Biochemist: The target is a bacterial IS200/IS605 family transposase.

Target sequence: MSDSVYSEINFHITWHTKSNLPLIKPEIETKLFQFLKHKIIETSEVYFHAVGGIEDHIHLAVSVPPSLLMSEWIGQLKGGSSYHINQTSNHKLLQWQRGYGIVSFGTKDLQWVINYVLN

Starting minibinder: MIKKLTPEQILELGKKEIKLMIPNFDEEKLESSYKIEDGNLIFPGTQDNFHILINFGDDAEELLKQ

Modelled complex:
């Protein structure tokens, strides 16, 4: 079927650096956000909307299929991103706190959430 | 020994995390309808199609630091 179901499931997701330390410095921020965006775009039926944050946490806005295992997928994003960043250094530059937050939002609020995440 | 968050700690930590995503979040509505399942804060929402899940993991001591 050509309409294999795009569901309107929209999430705003957050997670923090270990101990809320200010680890997301400007020199790694661009690489981190590019990795997350690239990884998300590769994921079937997931739509990337925005990534943002400050030194100690990130915000992510996405639309996802109902079949996606959120806890597993978020774990892969977190694990993959810290590995990617640390692979280019002799030190551990980035480590994440365990856990995450998810808020669903209606498509009518999509532009507001995008603007919030980016700013 | 692994410490677990108390329901009160889960609620207070959850409020902080929720406000990162919803700055004008009405905490009174949360307190009237939230749930705690397997150490996660769950709020079925007070806005259209609005649901919240906060997963803390098992590292309670880390989460309680200021």
């Amino acid at each position: 079927m050509s309409d294999s179901v795009y569901s309107e499931i929209n999430f705003h997701i957050t997670w923090h650096t270990k101990s809320n330390l200010p680890l997301i410095k400007p020199e790694i921020e661009t690489k981190l956000f590019q990795f997350l965006k690239h990884k998300i775009i590769e994921t079937s039926e997931v739509y990337f909307h925005a990534v943002g944050g400050i030194e100690d946490h990130i915000h992510l806005a996405v639309s996802v299929p109902p079949s996606l295992l959120m806890s597993e997928w978020i774990g892969q994003l977190k694990g993959g991103s810290s590995y990617h960043i640390n692979q280019t250094s002799n030190h551990k530059l980035l480590q994440w706190q365990r856990g995450y937050g998810i808020v669903s939002f209606g498509t009518k609020d999509l532009q507001w959430v995008i603007n919030y995440v980016l700013n | 020994m692994i410490k677990k968050l108390t329901p009160e700690q889960i609620l207070e930590l959850g409020k902080k995390e929720i406000k990162l995503m919803i700055p004008n979040f009405d905490e009174e509505k949360l307190e009237s309808s939230y749930k705690i399942e397997d150490g996660n804060l769950i709020f079925p929402g007070t806005q259209d199609n609005f649901h919240i899940l906060i997963n803390f993991g098992d590292d309670a001591e880390e989460l309680l630091k200021q």

Structural biologist: Every structure and binding outcome here comes from prediction, not measurement.

Biochemist: If we put D48L into the binder, does its predicted hold on the target change?

Structural biologist: Yes, it loosens. Loop residue D48 only grazes target K108, and leucine finds no lasting partner. Binder D59 and Q66 gain hydrogen bonds to target S19, but binder H51 loses its bonds to target S104. That frayed strand pairing may be the cost.

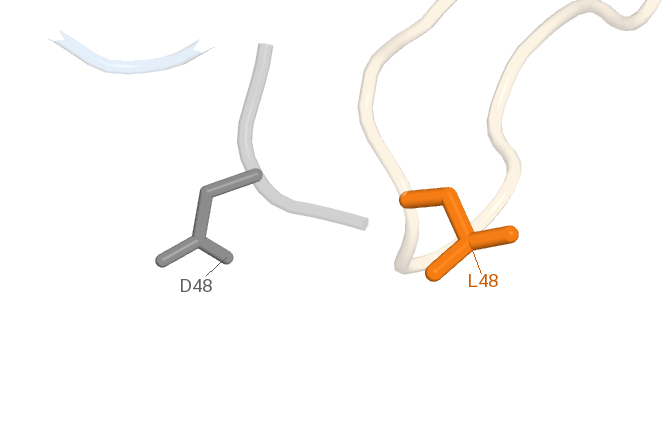
D48L, with the old binder laid onto the new pose and no target residue near enough to draw; close-ups show old side chains gray, new ones orange and target residues blue. Only one of the repeated predictions is pictured each time, with dashes for its possible hydrogen bonds; the text counts only contacts that most of the models share.

Biochemist: Does D58F strengthen predicted binding?

Structural biologist: No, it weakens it. Loop residue D58 sits just within reach of target R98, while phenylalanine makes no stable contact. Removing a negative charge near arginine probably hurts, despite new contacts from binder F50 and H51.

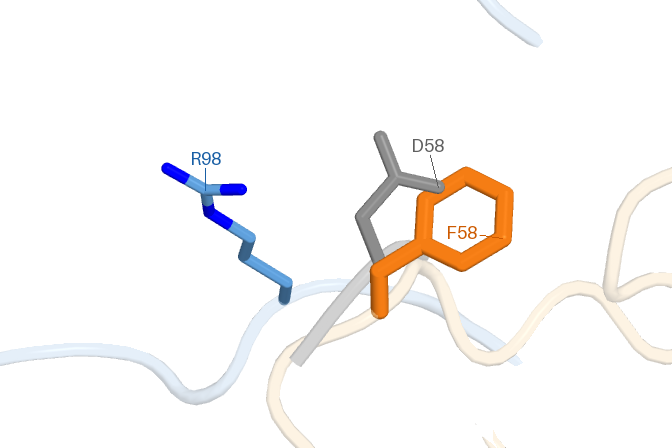
D58F beside target R98.

Biochemist: Does the P23Y and F50L mutant gain or lose predicted affinity?

Structural biologist: It loses a great deal, and no reliable complex emerges. These loop residues originally rest against the target, P23 on Y116 and F50 on V103. Losing proline's rigidity or phenylalanine's broad surface could matter, but I cannot separate them.

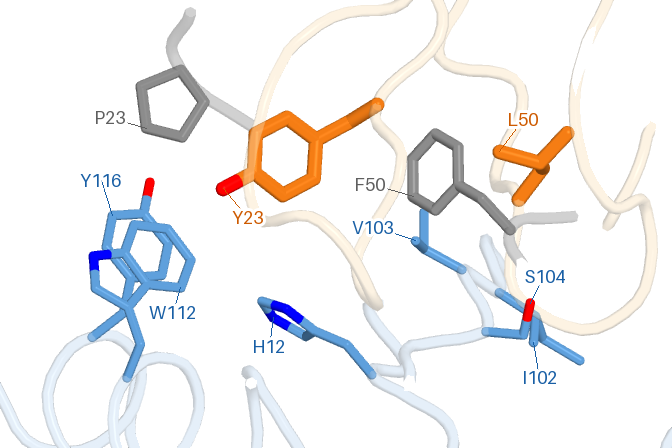
P23Y and F50L laid onto the earlier design's pose, near target V103, S104, W112 and Y116.

Biochemist: Is L20F with N55Q predicted to strengthen or weaken binding?

Structural biologist: To weaken it sharply, leaving the placement uncertain. L20, in the binder's first helix, leans on target H57 and makes a backbone hydrogen bond to target Y116. N55, in its third strand, pairs with target Y100. Both replacements are larger, so either might crowd the interface.

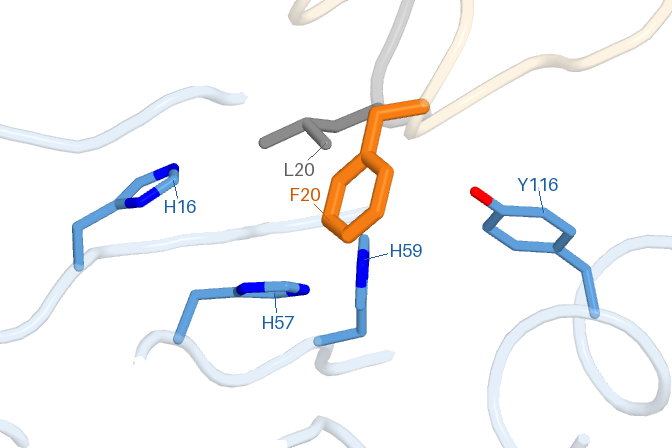
L20F near target H16, H57, H59 and Y116.

Biochemist: After E17I and F50I, does predicted binding go down?

Structural biologist: Yes, steeply, with no trustworthy binding mode. E17, also in the first helix, hydrogen-bonds to target T14 and H16, which isoleucine's side chain cannot do. The ring covering target V103 goes too, so the cause is ambiguous.

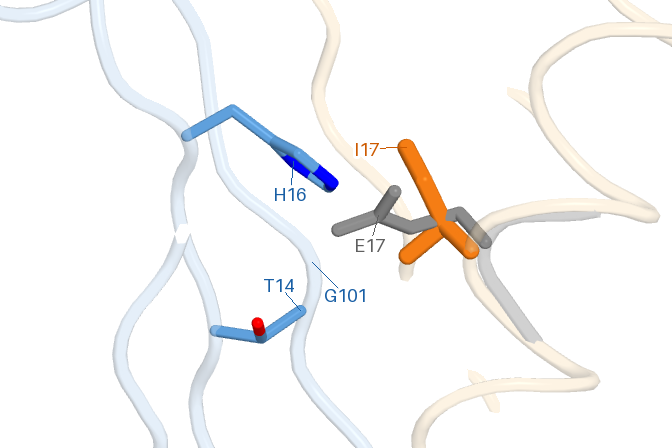
E17I near target T14, H16 and G101.

Biochemist: Would M21I be expected to bind better or worse than the running best?

Structural biologist: Far worse, without a dependable pose. M21 reaches from the first helix to target H12, T14, G101, I102 and V103. Isoleucine is also hydrophobic, but shorter and branched near the backbone, so this site probably needs methionine's reach and flexibility.

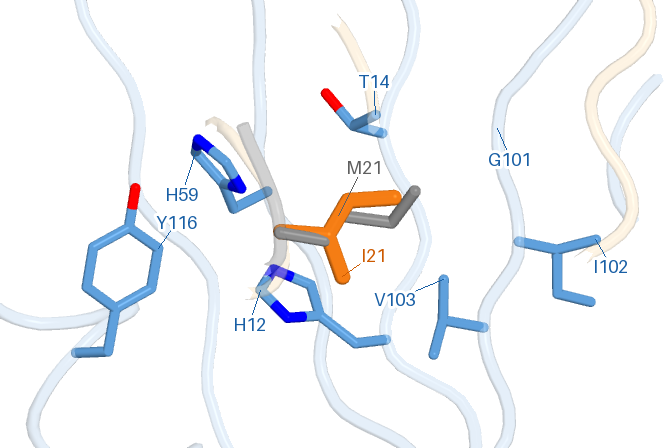
M21I amid target H12, T14, G101, I102 and V103.

Biochemist: With L20V and G57L, does the modelled hold change?

Structural biologist: Yes, it falls drastically, and the docking becomes unreliable. Valine shortens the side chain meeting target H57. Binder G57 lies in a loop skimming target G99, where leucine may lack room. Either could be responsible.

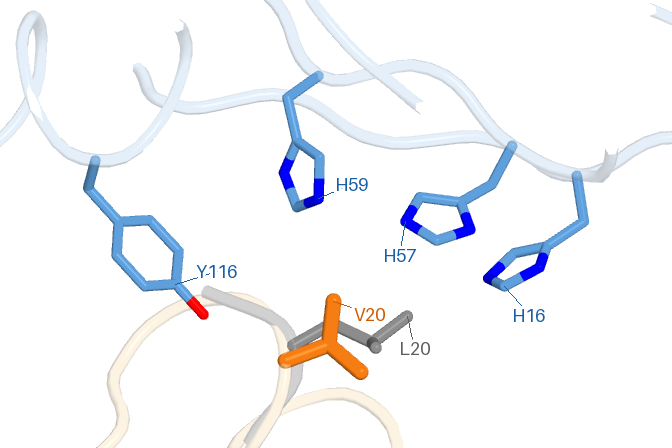
L20V facing target H16, H57, H59 and Y116.

Biochemist: Does L20V with I52V strengthen predicted binding?

Structural biologist: No, it gets much weaker, with no convincing complex. I52, in the third strand, lies against target V103. Each mutation trims a carbon from a hydrophobic contact, possibly leaving gaps. L20V is common to this mutant and the previous one, but neither isolates it.

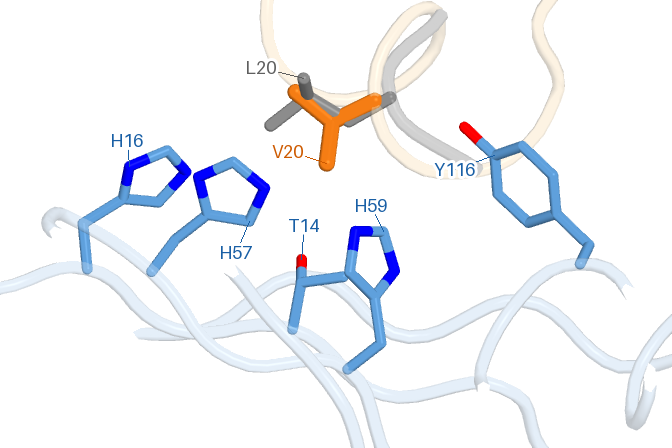
L20V with target T14, H16, H57, H59 and Y116.

Biochemist: Does E17W with F50H gain or lose predicted affinity?

Structural biologist: Neither, so we keep the starting design. Tryptophan gives up glutamate's hydrogen bonds but spreads over target T14, H16 and G99 through G101. Histidine retains target V103, adds F105 and hydrogen-bonds to the S104 backbone. The added contacts may offset the lost bonds.

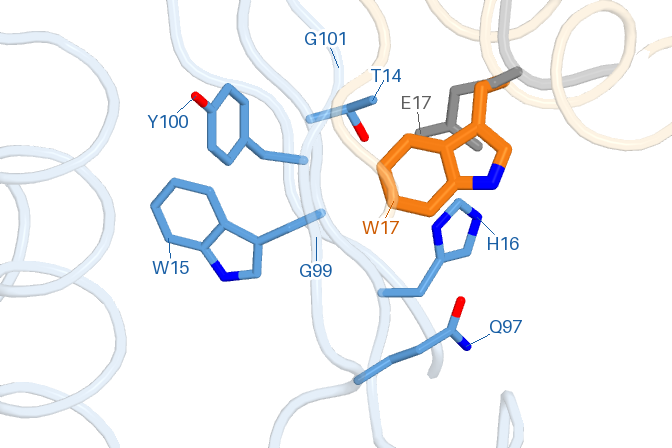
E17W against target T14, H16, G99, Y100 and G101.

Biochemist: Is E17L with P23M predicted to strengthen or weaken binding?

Structural biologist: To weaken it greatly, with no credible placement. Leucine offers target T14 and H16 neither glutamate's hydrogen bonds nor tryptophan's breadth. Methionine may also loosen the loop beside target Y116, so both remain suspects.

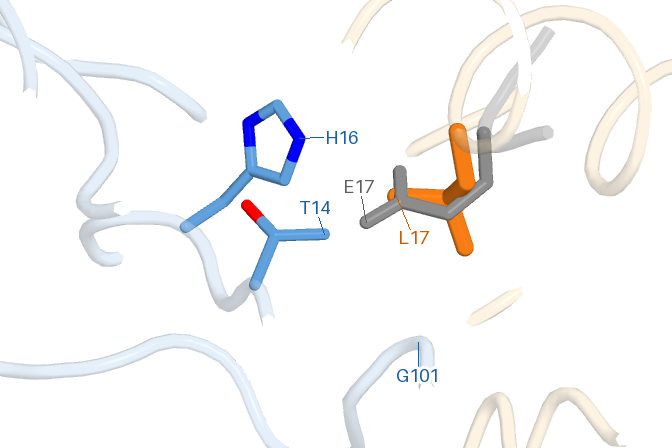
E17L near target T14, H16 and G101.

Biochemist: After I54F and E62D, does predicted binding drop?

Structural biologist: No, it stays level, and neither is kept. Phenylalanine meets target G101 from the third strand, as isoleucine does. In the third helix, the shorter aspartate loses E62's hydrogen bond to target S19. Binder E17 also loses its bond to target T14, while binder D58 gains a salt bridge to target R98, so the changes may cancel.

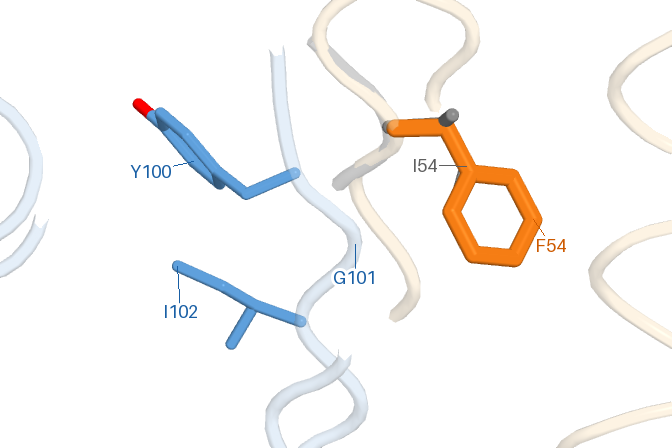
I54F beside target Y100, G101 and I102.

Biochemist: Would F50Y be expected to bind better or worse than the running best?

Structural biologist: Better, and it becomes the running best. Tyrosine keeps the contact with target V103 and extends to F105, and the bridge from binder D58 to target R98 appears. A ring with a polar tip may suit this edge, though similar contacts appear in mutants that do not improve.

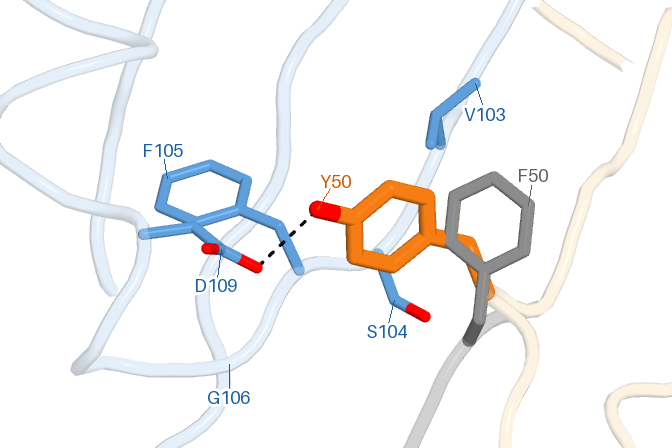
F50Y near target V103, S104, F105 and D109.

Biochemist: If we add L20I and F43Y, does the predicted hold change?

Structural biologist: Yes, it tightens, and both carry forward. I20 keeps the backbone bond to target Y116 and touches H57, which leucine does not in the F50Y model. Binder E17 regains its bond to target T14. Position 43, in the second strand, has no persistent target contact either way. Isoleucine may fit better, but tyrosine could help indirectly.

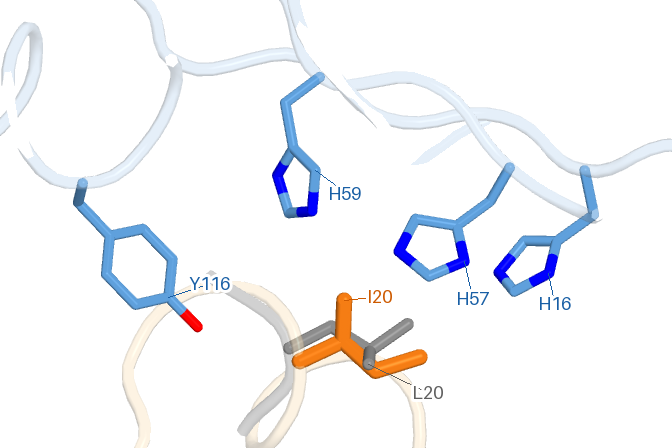
L20I near target H16, H57, H59 and Y116.

Biochemist: Does Q66A strengthen predicted binding?

Structural biologist: No, it weakens it. The binder's terminal glutamine brushes target S19 and N20, whereas alanine only brushes N20. Such faint contacts explain little, though alanine does forfeit any side-chain hydrogen bonding to that loop.

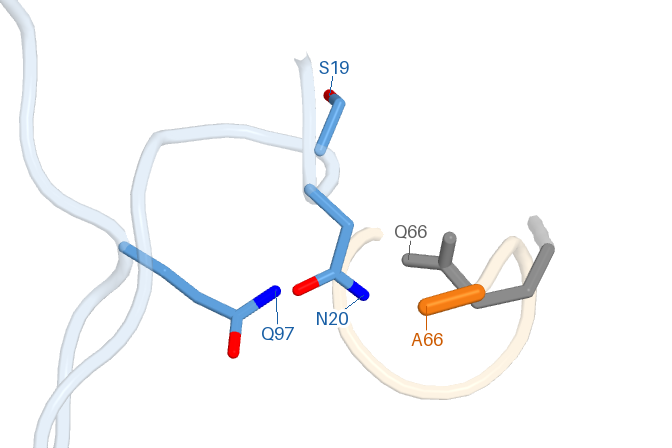
Q66A near target S19, N20 and Q97.

Biochemist: Does E17I with G57N gain or lose predicted affinity?

Structural biologist: It loses heavily, and the pose is unresolved. Isoleucine again removes the hydrogen bonds to target T14 and H16. Asparagine replaces a glycine close to target R98 and G99, and might strain that loop, so neither takes sole blame.

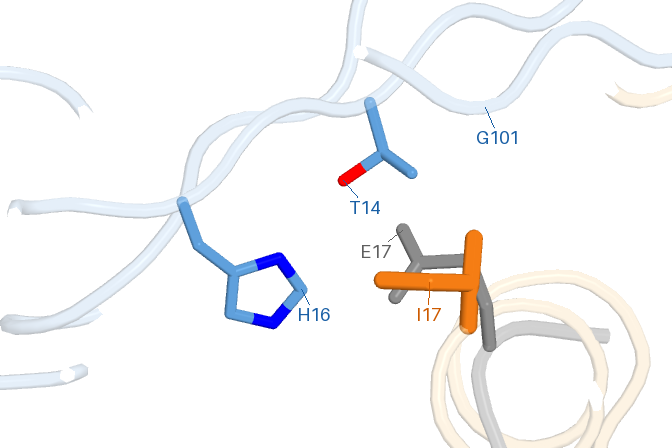
E17I beside target T14, H16 and G101.

Biochemist: Is I20S with E62K predicted to strengthen or weaken binding?

Structural biologist: To weaken it severely, with no reliable arrangement. Serine strips away the hydrophobic bulk against target H57. In the running best, E62 forms a salt bridge with target K18 and bonds to the S19 backbone, so lysine would plausibly turn attraction into repulsion.

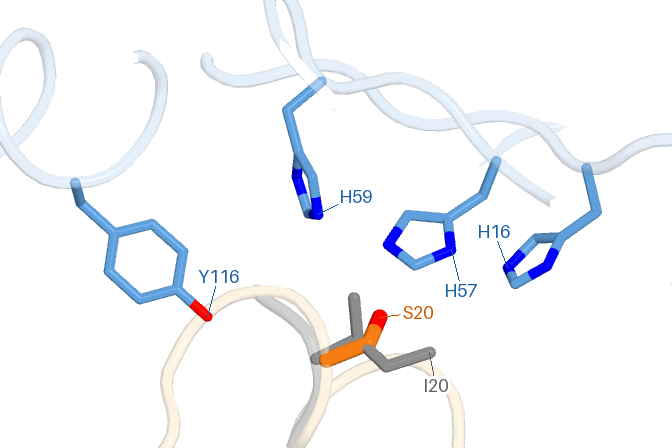
I20S near target H16, H57, H59 and Y116.

Biochemist: After Q47D and Y50M, does predicted binding go down?

Structural biologist: No, it rises, and this mutant becomes the running best. Methionine covers target V103 as tyrosine does, so a ring is not essential. Loop position 47 stays clear of the target. Farther off, binder D59 gains hydrogen bonds to target Q97, while binder E62 loses some contact with target S19. A small repositioning may help, but I cannot credit either mutation alone.

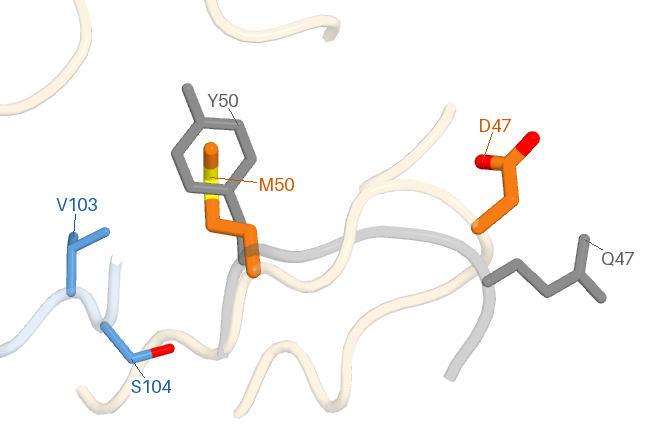
Y50M and Q47D, with target V103 and S104.

Biochemist: Would I52M with Q66I be expected to bind better or worse than the running best?

Structural biologist: Much worse. Methionine still meets target V103, but isoleucine loses the hydrogen bonds Q66 now makes to target S19 and N20. Binder D59's bonds to target Q97 vanish too. Lost polar anchoring would fit the Q66A result, though I52M may contribute.

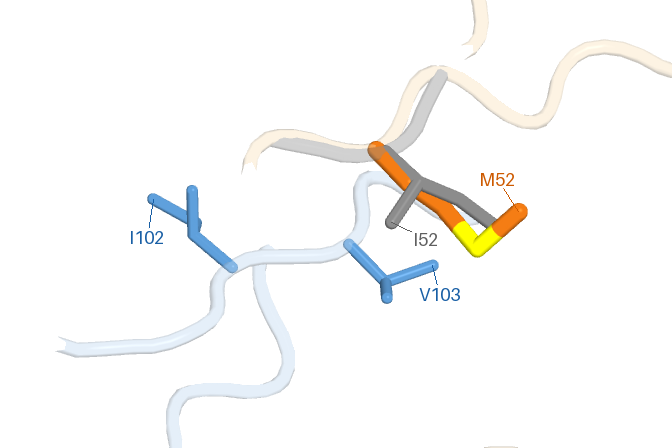
I52M beside target I102 and V103.

Biochemist: With E17T and L53T, does the modelled hold change?

Structural biologist: Yes, it slackens. T17 still hydrogen-bonds to target H16, but no longer nestles against it or bonds to T14, probably because it is shorter. T53 preserves the third strand's backbone pairing with target I102, so the visible loss is at 17, although both changed.

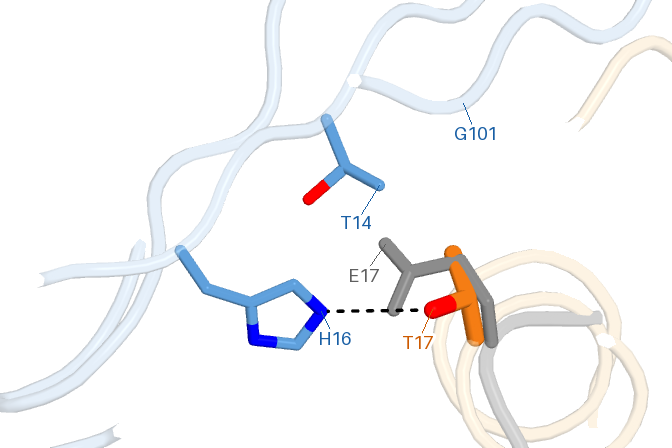
E17T near target T14, H16 and G101.

Biochemist: Which design comes out best overall?

Structural biologist: The one carrying L20I, F43Y, Q47D and F50M. It is predicted to bind far better than the start, with a confidently modelled interface.

Final sequence: MIKKLTPEQILELGKKEIKIMIPNFDEEKLESSYKIEDGNLIYPGTDDNMHILINFGDDAEELLKQ

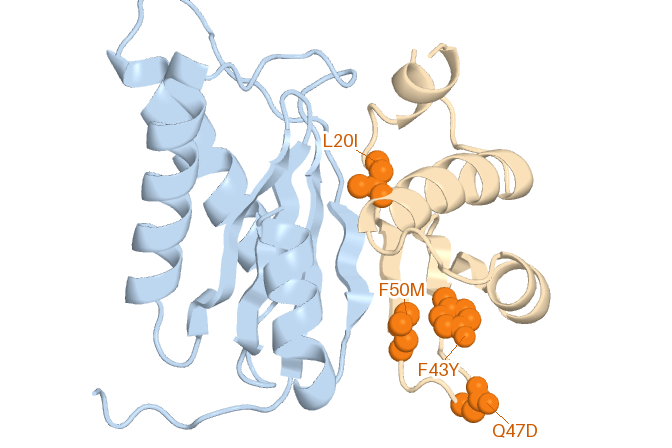
The whole final complex, with the target pale blue, the binder pale orange and side chains that differ from the start as orange spheres.

Biochemist: What does this target want from a binder?

Structural biologist: The predictions favor a strand whose backbone, at binder positions 51, 53 and 55, pairs with target S104, I102 and Y100. Beside it, they favor a hydrophobic cluster: flexible M21 across the target's sheet, I20 against target H57, P23 against target Y116, and I22, M50 and I52 around target V103. Position 50 also accepts aromatic rings. At 17, glutamate bonds to target T14 and H16, though broad tryptophan is tolerated alongside F50H.

At the polar end, they favor acidic D58 facing target R98, acidic D59 and E62 facing target K18, and hydrogen bonds from D59 to target Q97 and from Q66 to target S19 and N20.

The clearest things to avoid are isoleucine at 21, leucine at 48, phenylalanine at 58 and alanine at 66. From paired mutations only, the predictions also discourage aliphatic residues at 17, smaller or aromatic ones at 20, lysine at 62, and replacing P23, I52 or G57.